A small helical protein offers a binder an awkward mixture of chemistry. At the site considered here, on a helix-turn-helix family protein from Bacilli, a tyrosine and a methionine lay among charged side chains of both signs. A partner had to cover the nonpolar surface without stranding the charges around it. All structures and binding outcomes here were computed, not measured.

Target sequence: MSVQENIKKIREAKGITQTSVAKYASLSEMQYYRLEKEAKKIDPNVLFYIAKFLGVDMNIFFNDELTDNVIKDFVK

Starting nanobody (VHH) sequence: QVQLQESGGGLVQAGGSLRLSCVASGRISSNHLMVWFRQAPGKERKFVAAIRGSDTDLAESVKGRFTISRDNAKNTVHLQMNSLKPEDTAVYYCHSFDFGTEDDYWGKGTQVTVSS

Residues are numbered sequentially along each chain, not by an antibody scheme. In the starting model, the target's Tyr33 met binder Leu33 and Val35 from CDR1, framework Phe37, and His95, Phe97 and Phe99 from CDR3. Binder Arg52, Asp57 and Glu102 formed salt bridges with target Glu29, Arg34 and Arg11, respectively. Each trial changed the template, meaning the best design so far.

The first trial changed alanine 59 to valine, phenylalanine 97 to leucine and glutamate 102 to phenylalanine. Computed binding went down sharply, and no reliable pose emerged. Glu102 had paired with the target's Arg11 and hydrogen-bonded to its Gln18 backbone, neither of which a phenyl ring can do. Phe97 had lain against target Gln18 and Tyr33, while Ala59 only grazed Arg34. The blame could not be divided.

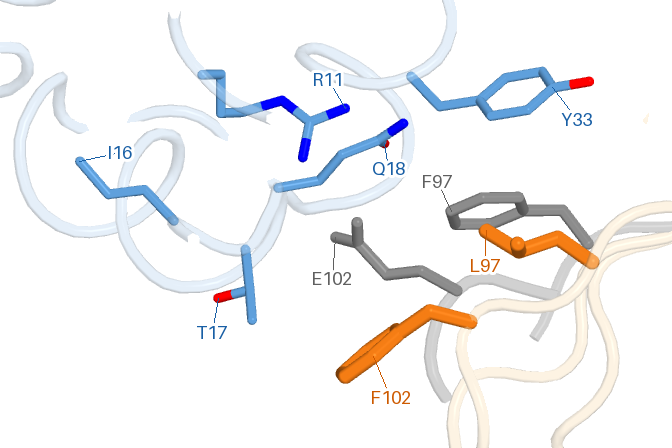
Glutamate 102 to phenylalanine and phenylalanine 97 to leucine, overlaid on the template's pose near target Arg11, Gln18 and Tyr33, with old side chains gray, new ones orange and target residues blue. Here and below, any dashes link polar atoms that lie close in one sampled model; the text follows the consensus of the predictions, so the two can differ.

The second trial combined leucine 33 to proline, leucine 58 to glutamine, histidine 95 to glutamine and phenylalanine 99 to isoleucine. The modelled interface deteriorated severely, leaving the binder's placement uncertain. Leu58 had been peripheral, but the other three had all touched the target's Tyr33. Losing two rings and constraining the backbone with proline may have dismantled its surroundings.

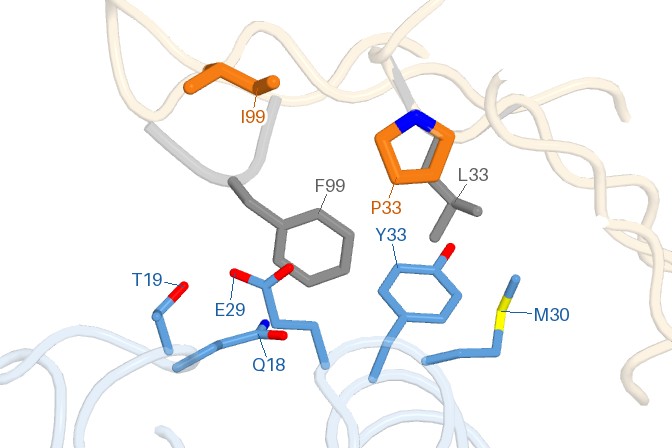
Phenylalanine 99 to isoleucine and leucine 33 to proline, overlaid near target Glu29, Met30 and Tyr33.

Next came aspartate 55 to glycine, glycine 100 to lysine, aspartate 103 to arginine and aspartate 104 to glutamate. The modelled interface improved. None of the old residues had held a steady contact, and among the new ones only Glu104 did, forming salt bridges with the target's Lys8 and Lys37. Its extra methylene plausibly brought the carboxylate within reach, although its contribution was not isolated. All four changes entered the template.

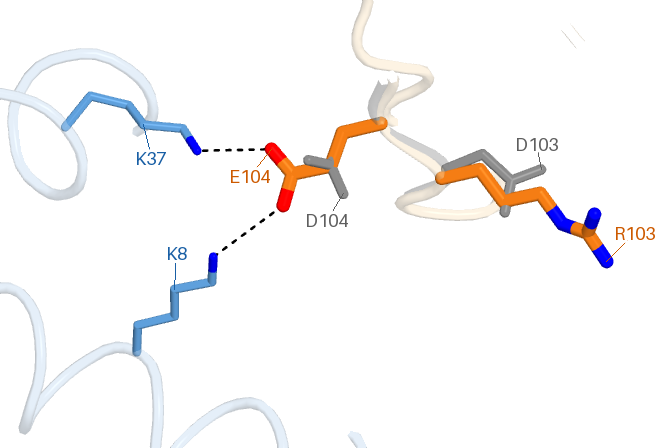
Aspartate 104 to glutamate and aspartate 103 to arginine, with target Lys8 and Lys37.

In the fourth trial, arginine 52 to tyrosine accompanied histidine 95 to phenylalanine, phenylalanine 97 to glutamine and phenylalanine 99 to histidine. Computed binding fell steeply, with no dependable pose. Arg52 had paired with the target's Glu29, and His95 had hydrogen-bonded to its Tyr33. Phenylalanine cannot supply that bond, and the more polar residues at 97 and 99 probably made a poorer cover for the tyrosine.

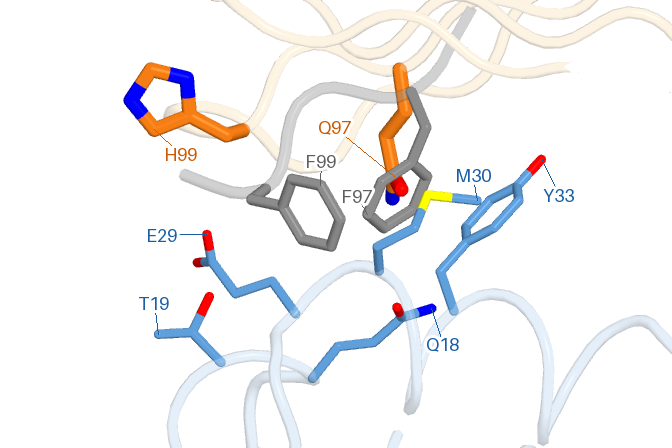
Phenylalanine 99 to histidine and phenylalanine 97 to glutamine, overlaid near target Gln18, Glu29 and Tyr33.

The fifth trial changed only phenylalanine 97 to leucine, and the modelled interface deteriorated greatly. Leucine still touched the target's Tyr33 but no longer reached Gln18. Binder Glu102 gained packing against Gln18, while binder Phe99 lost its contact with Tyr33. Hydrophobicity alone was apparently insufficient: the broad ring seemed both to span two target residues and to support its neighbor.

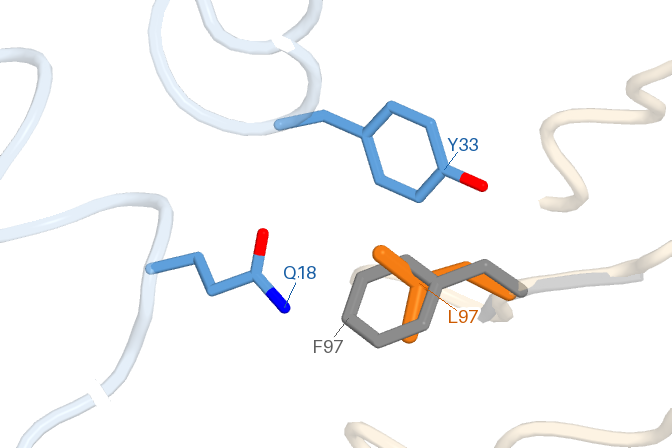
Phenylalanine 97 to leucine, with target Gln18 and Tyr33.

The sixth trial brought together leucine 33 to phenylalanine, valine 35 to leucine, aspartate 57 to tyrosine and glutamate 104 to aspartate. Computed binding went far down, and the pose became unreliable. Both CDR1 residues had already touched the target's Tyr33, so larger ones may have crowded it. Tyrosine also removed the charge that had paired with target Arg34, and the shorter acid may have fallen short of Lys8 and Lys37.

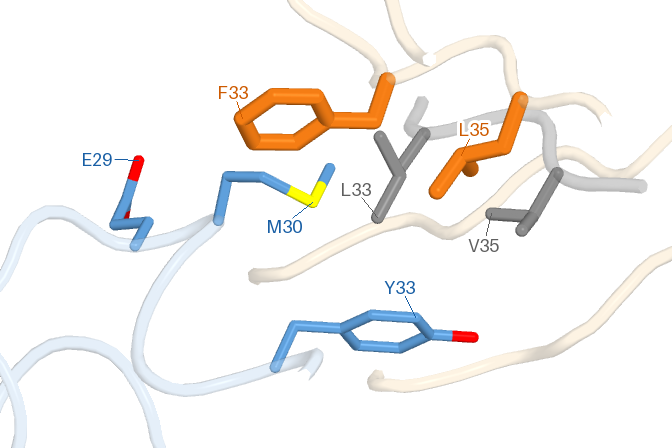
Leucine 33 to phenylalanine and valine 35 to leucine, with target Glu29, Met30 and Tyr33.

Arginine 52 to leucine, phenylalanine 97 to tyrosine, phenylalanine 99 to tyrosine and glutamate 104 to serine made up the seventh trial. The modelled interface deteriorated badly and had no trustworthy pose. The charges that had paired with target Glu29, Lys8 and Lys37 were gone. Both rings beside the target's Tyr33 remained, but each bore a hydroxyl needing space and a partner.

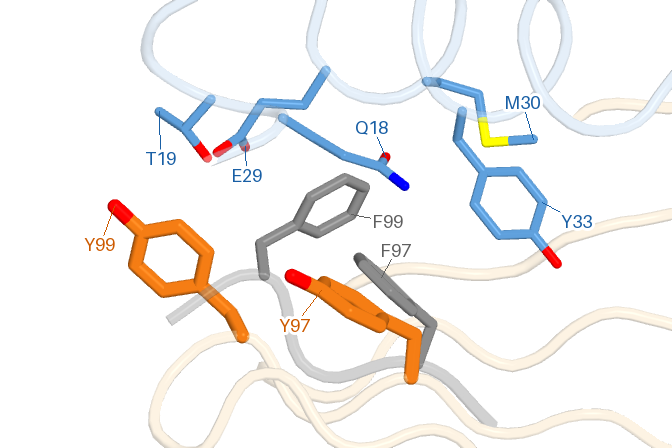
Phenylalanines 97 and 99 to tyrosine, overlaid near target Gln18, Glu29 and Tyr33.

The eighth trial changed arginine 52 to lysine, alanine 59 to tyrosine, histidine 95 to valine and phenylalanine 99 to methionine. Computed binding dropped heavily, and the binder shifted. Val95 and Met99 met the target's Met30 and Arg34, whereas their predecessors had met Tyr33. Lys52 and Tyr59 made no steady contact, and binder Glu102 left target Thr17. The flat rings had probably helped to fix the binder's orientation.

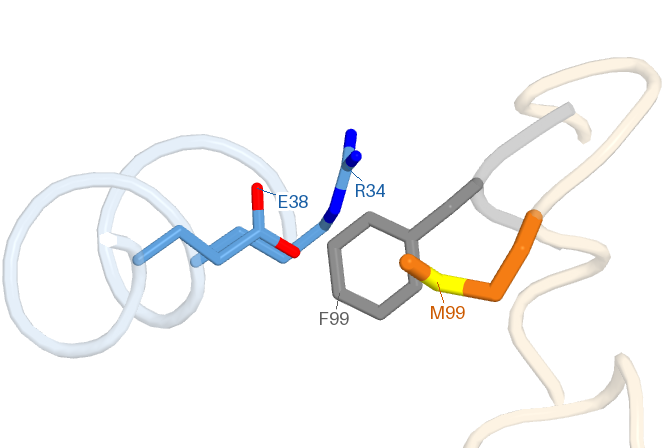
Phenylalanine 99 to methionine near target Arg34 and Glu38, with the old binder laid onto the new pose.

With leucine 33 to phenylalanine, arginine 52 to isoleucine and glutamate 102 to aspartate, the ninth trial sent computed binding sharply down. No pose was convincing. Aspartate kept the charge of Glu102 but perhaps lacked the length to engage both the target's Arg11 and its Gln18 backbone. Added bulk against target Met30 and Tyr33 was another possible cause, and the Glu29 pairing was also forfeited.

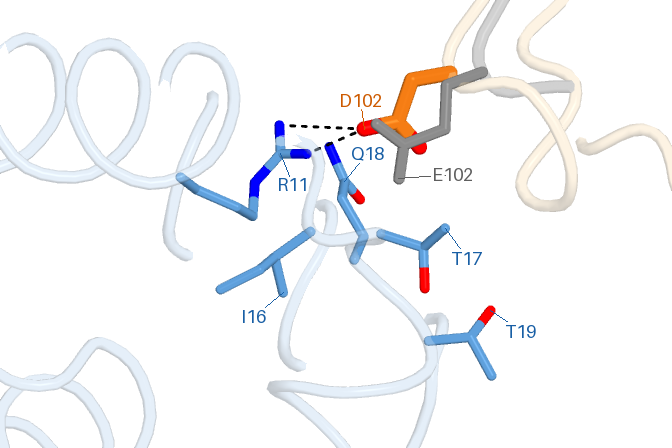
Glutamate 102 to aspartate, with target Arg11, Thr17 and Gln18.

The tenth trial changed aspartate 98 to asparagine, and the modelled interface improved. Neither residue made steady contact with the target, so contacts did not explain the gain. Removing a charge between binder Phe97 and Phe99 may have favored the loop's bound shape. Asn98 was carried forward.

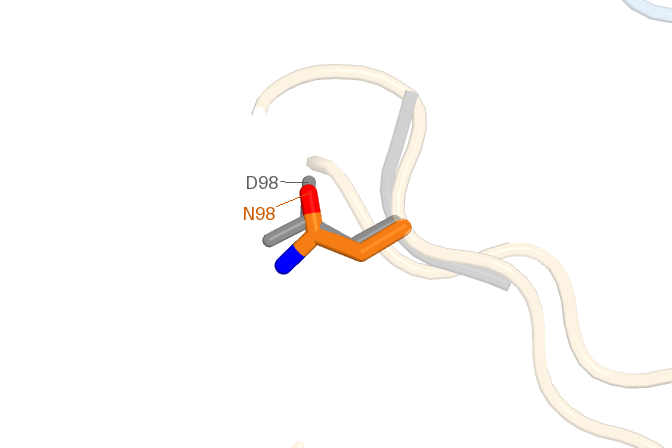
Aspartate 98 to asparagine, with no target residue close enough to be drawn.

The eleventh trial joined alanine 50 to leucine with histidine 95 to isoleucine and phenylalanine 99 to tyrosine. A large fall in computed binding followed, without a credible pose. Ala50 in CDR2 had rested against the target's Met30, where leucine may not have fitted. Isoleucine could not replace the hydrogen bond to target Tyr33, and the new hydroxyl altered a ring that had packed beside it.

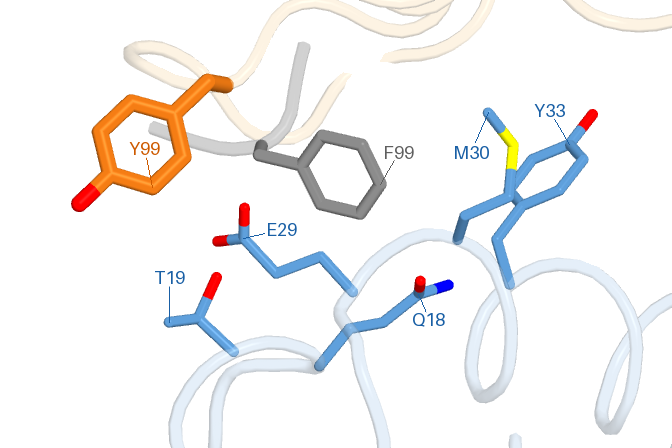
Phenylalanine 99 to tyrosine, overlaid near target Glu29 and Tyr33.

Leucine 33 to aspartate, aspartate 57 to glycine and phenylalanine 99 to glycine followed in the twelfth trial. The modelled interface deteriorated drastically, and no clear pose remained. A carboxylate replaced nonpolar packing against the target's Met30 and Tyr33, a likely desolvation cost. The glycines removed the partner of target Arg34 and the ring against Glu29 and Tyr33.

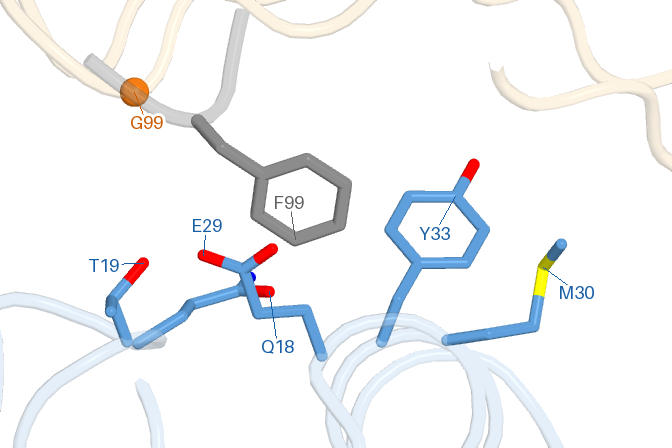
Phenylalanine 99 to glycine, overlaid near target Glu29, Met30 and Tyr33.

The thirteenth trial changed valine 35 to tyrosine alone. Computed binding went down steeply, and the binder could not be placed with confidence. Valine had sat directly against the target's Tyr33, among several other binder side chains. The likeliest inference was that this space could not hold a large polar ring.

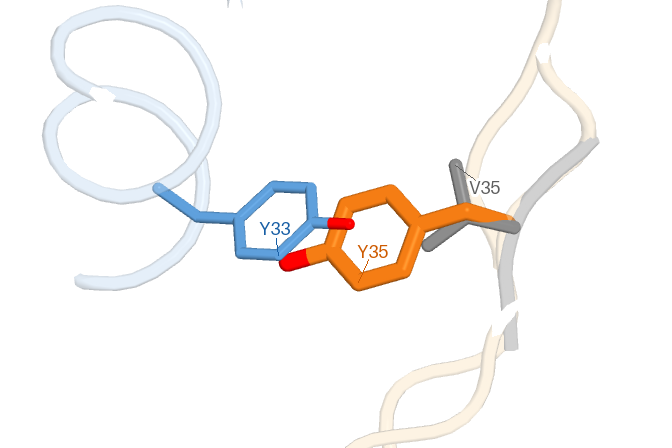
Valine 35 to tyrosine, overlaid near target Tyr33.

In the fourteenth trial, leucine 33 to lysine came with aspartate 57 to glutamate, phenylalanine 97 to leucine and phenylalanine 99 to tyrosine. The modelled interface deteriorated greatly, leaving no secure pose. Leu97 had already been costly alone. Lysine added a charge where leucine had covered the target's Met30 and Tyr33, and the longer acid may have misaligned the pairing with Arg34.

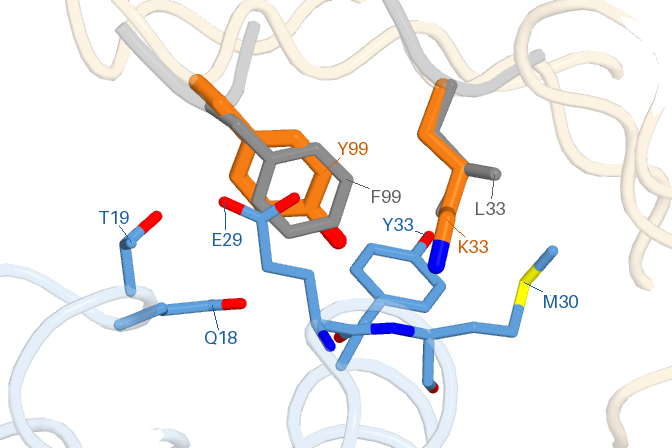
Phenylalanine 99 to tyrosine and leucine 33 to lysine, overlaid near target Glu29, Met30 and Tyr33.

The fifteenth trial changed alanine 50 to proline, histidine 95 to glycine, phenylalanine 99 to leucine and glutamate 102 to alanine. Computed binding plunged, and the pose was indeterminate. The contacts at stake involved the target's Met30, Tyr33, Glu29, Arg11, Thr17 and Gln18, too many to single out a cause.

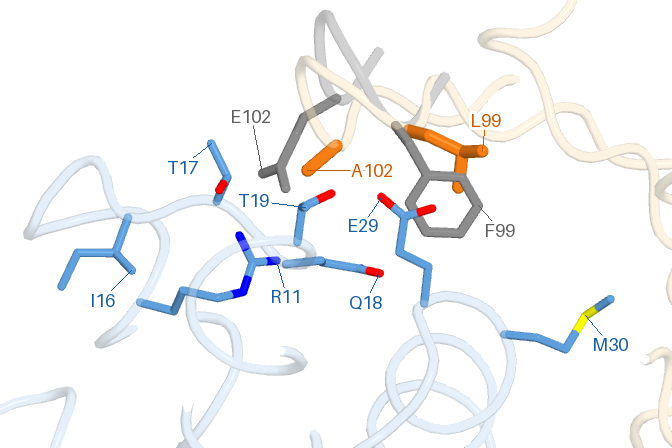
Glutamate 102 to alanine and phenylalanine 99 to leucine, overlaid near target Arg11, Gln18 and Glu29.

The sixteenth trial combined arginine 52 to glycine, glycine 53 to asparagine and leucine 58 to tyrosine, all in CDR2. Computed binding went up. Gly52 gave up the salt bridge to the target's Glu29 and only brushed Met30, while position 53 still had no steady contact. Tyr58 made a backbone hydrogen bond to target Arg34, which leucine had only grazed. The loop may have settled differently, though no single change could be credited. All three were kept, and the Glu29 bridge appeared dispensable in this setting.

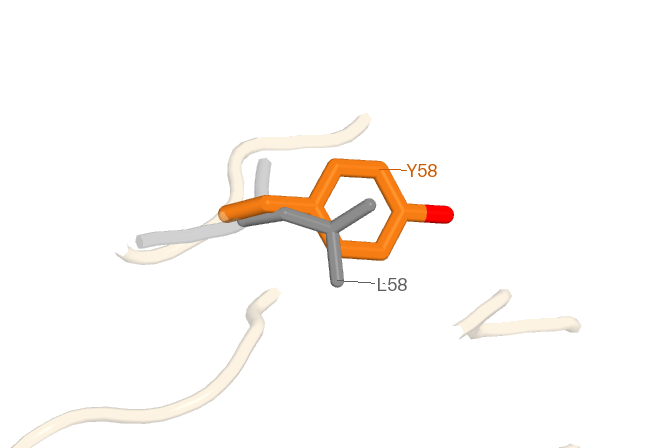
Leucine 58 to tyrosine, with no target residue close enough to be drawn.

This design, carrying the changes of the third, tenth and sixteenth trials, was the best overall. Its computed binding was far above that of the start, and its interface was predicted with moderate confidence.

Final sequence: QVQLQESGGGLVQAGGSLRLSCVASGRISSNHLMVWFRQAPGKERKFVAAIGNSGTDYAESVKGRFTISRDNAKNTVHLQMNSLKPEDTAVYYCHSFNFKTEREYWGKGTQVTVSS

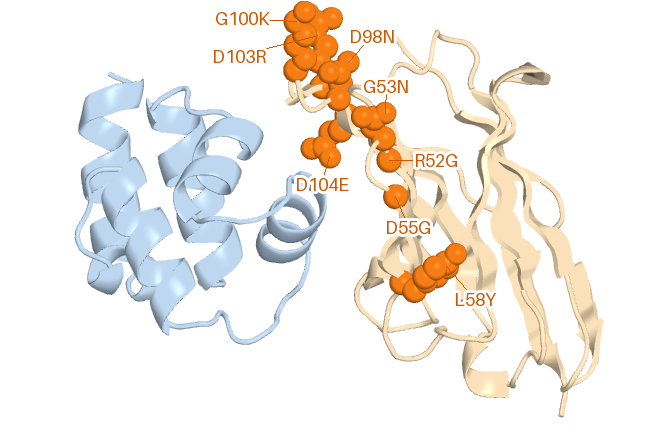
The final complex, with the target pale blue, the binder pale orange and side chains that differ from the start as orange spheres.

The predictions favored a close-fitting enclosure for the target's Tyr33: aliphatic Leu33 and compact Val35, aromatic Phe37, Phe97 and Phe99, and hydrogen-bonding His95. Binder Ala50 and Leu33 covered target Met30, and framework Phe47 lay against Arg34 and Glu38. Around this core, the models favored acids facing the target's basic residues: Asp57 for Arg34, Glu102 for Arg11, and Glu104 for Lys37, its only remaining salt-bridge partner. Neutral Asn98 was preferred to aspartate, and the Tyr58 backbone added a bond to target Arg34. The clearest things to avoid were leucine at binder position 97 and tyrosine at 35, each tested alone. Replacing His95 or Phe99, putting charge or bulk at binder position 33, and shortening the glutamates were also disfavored, though only in combination with other changes.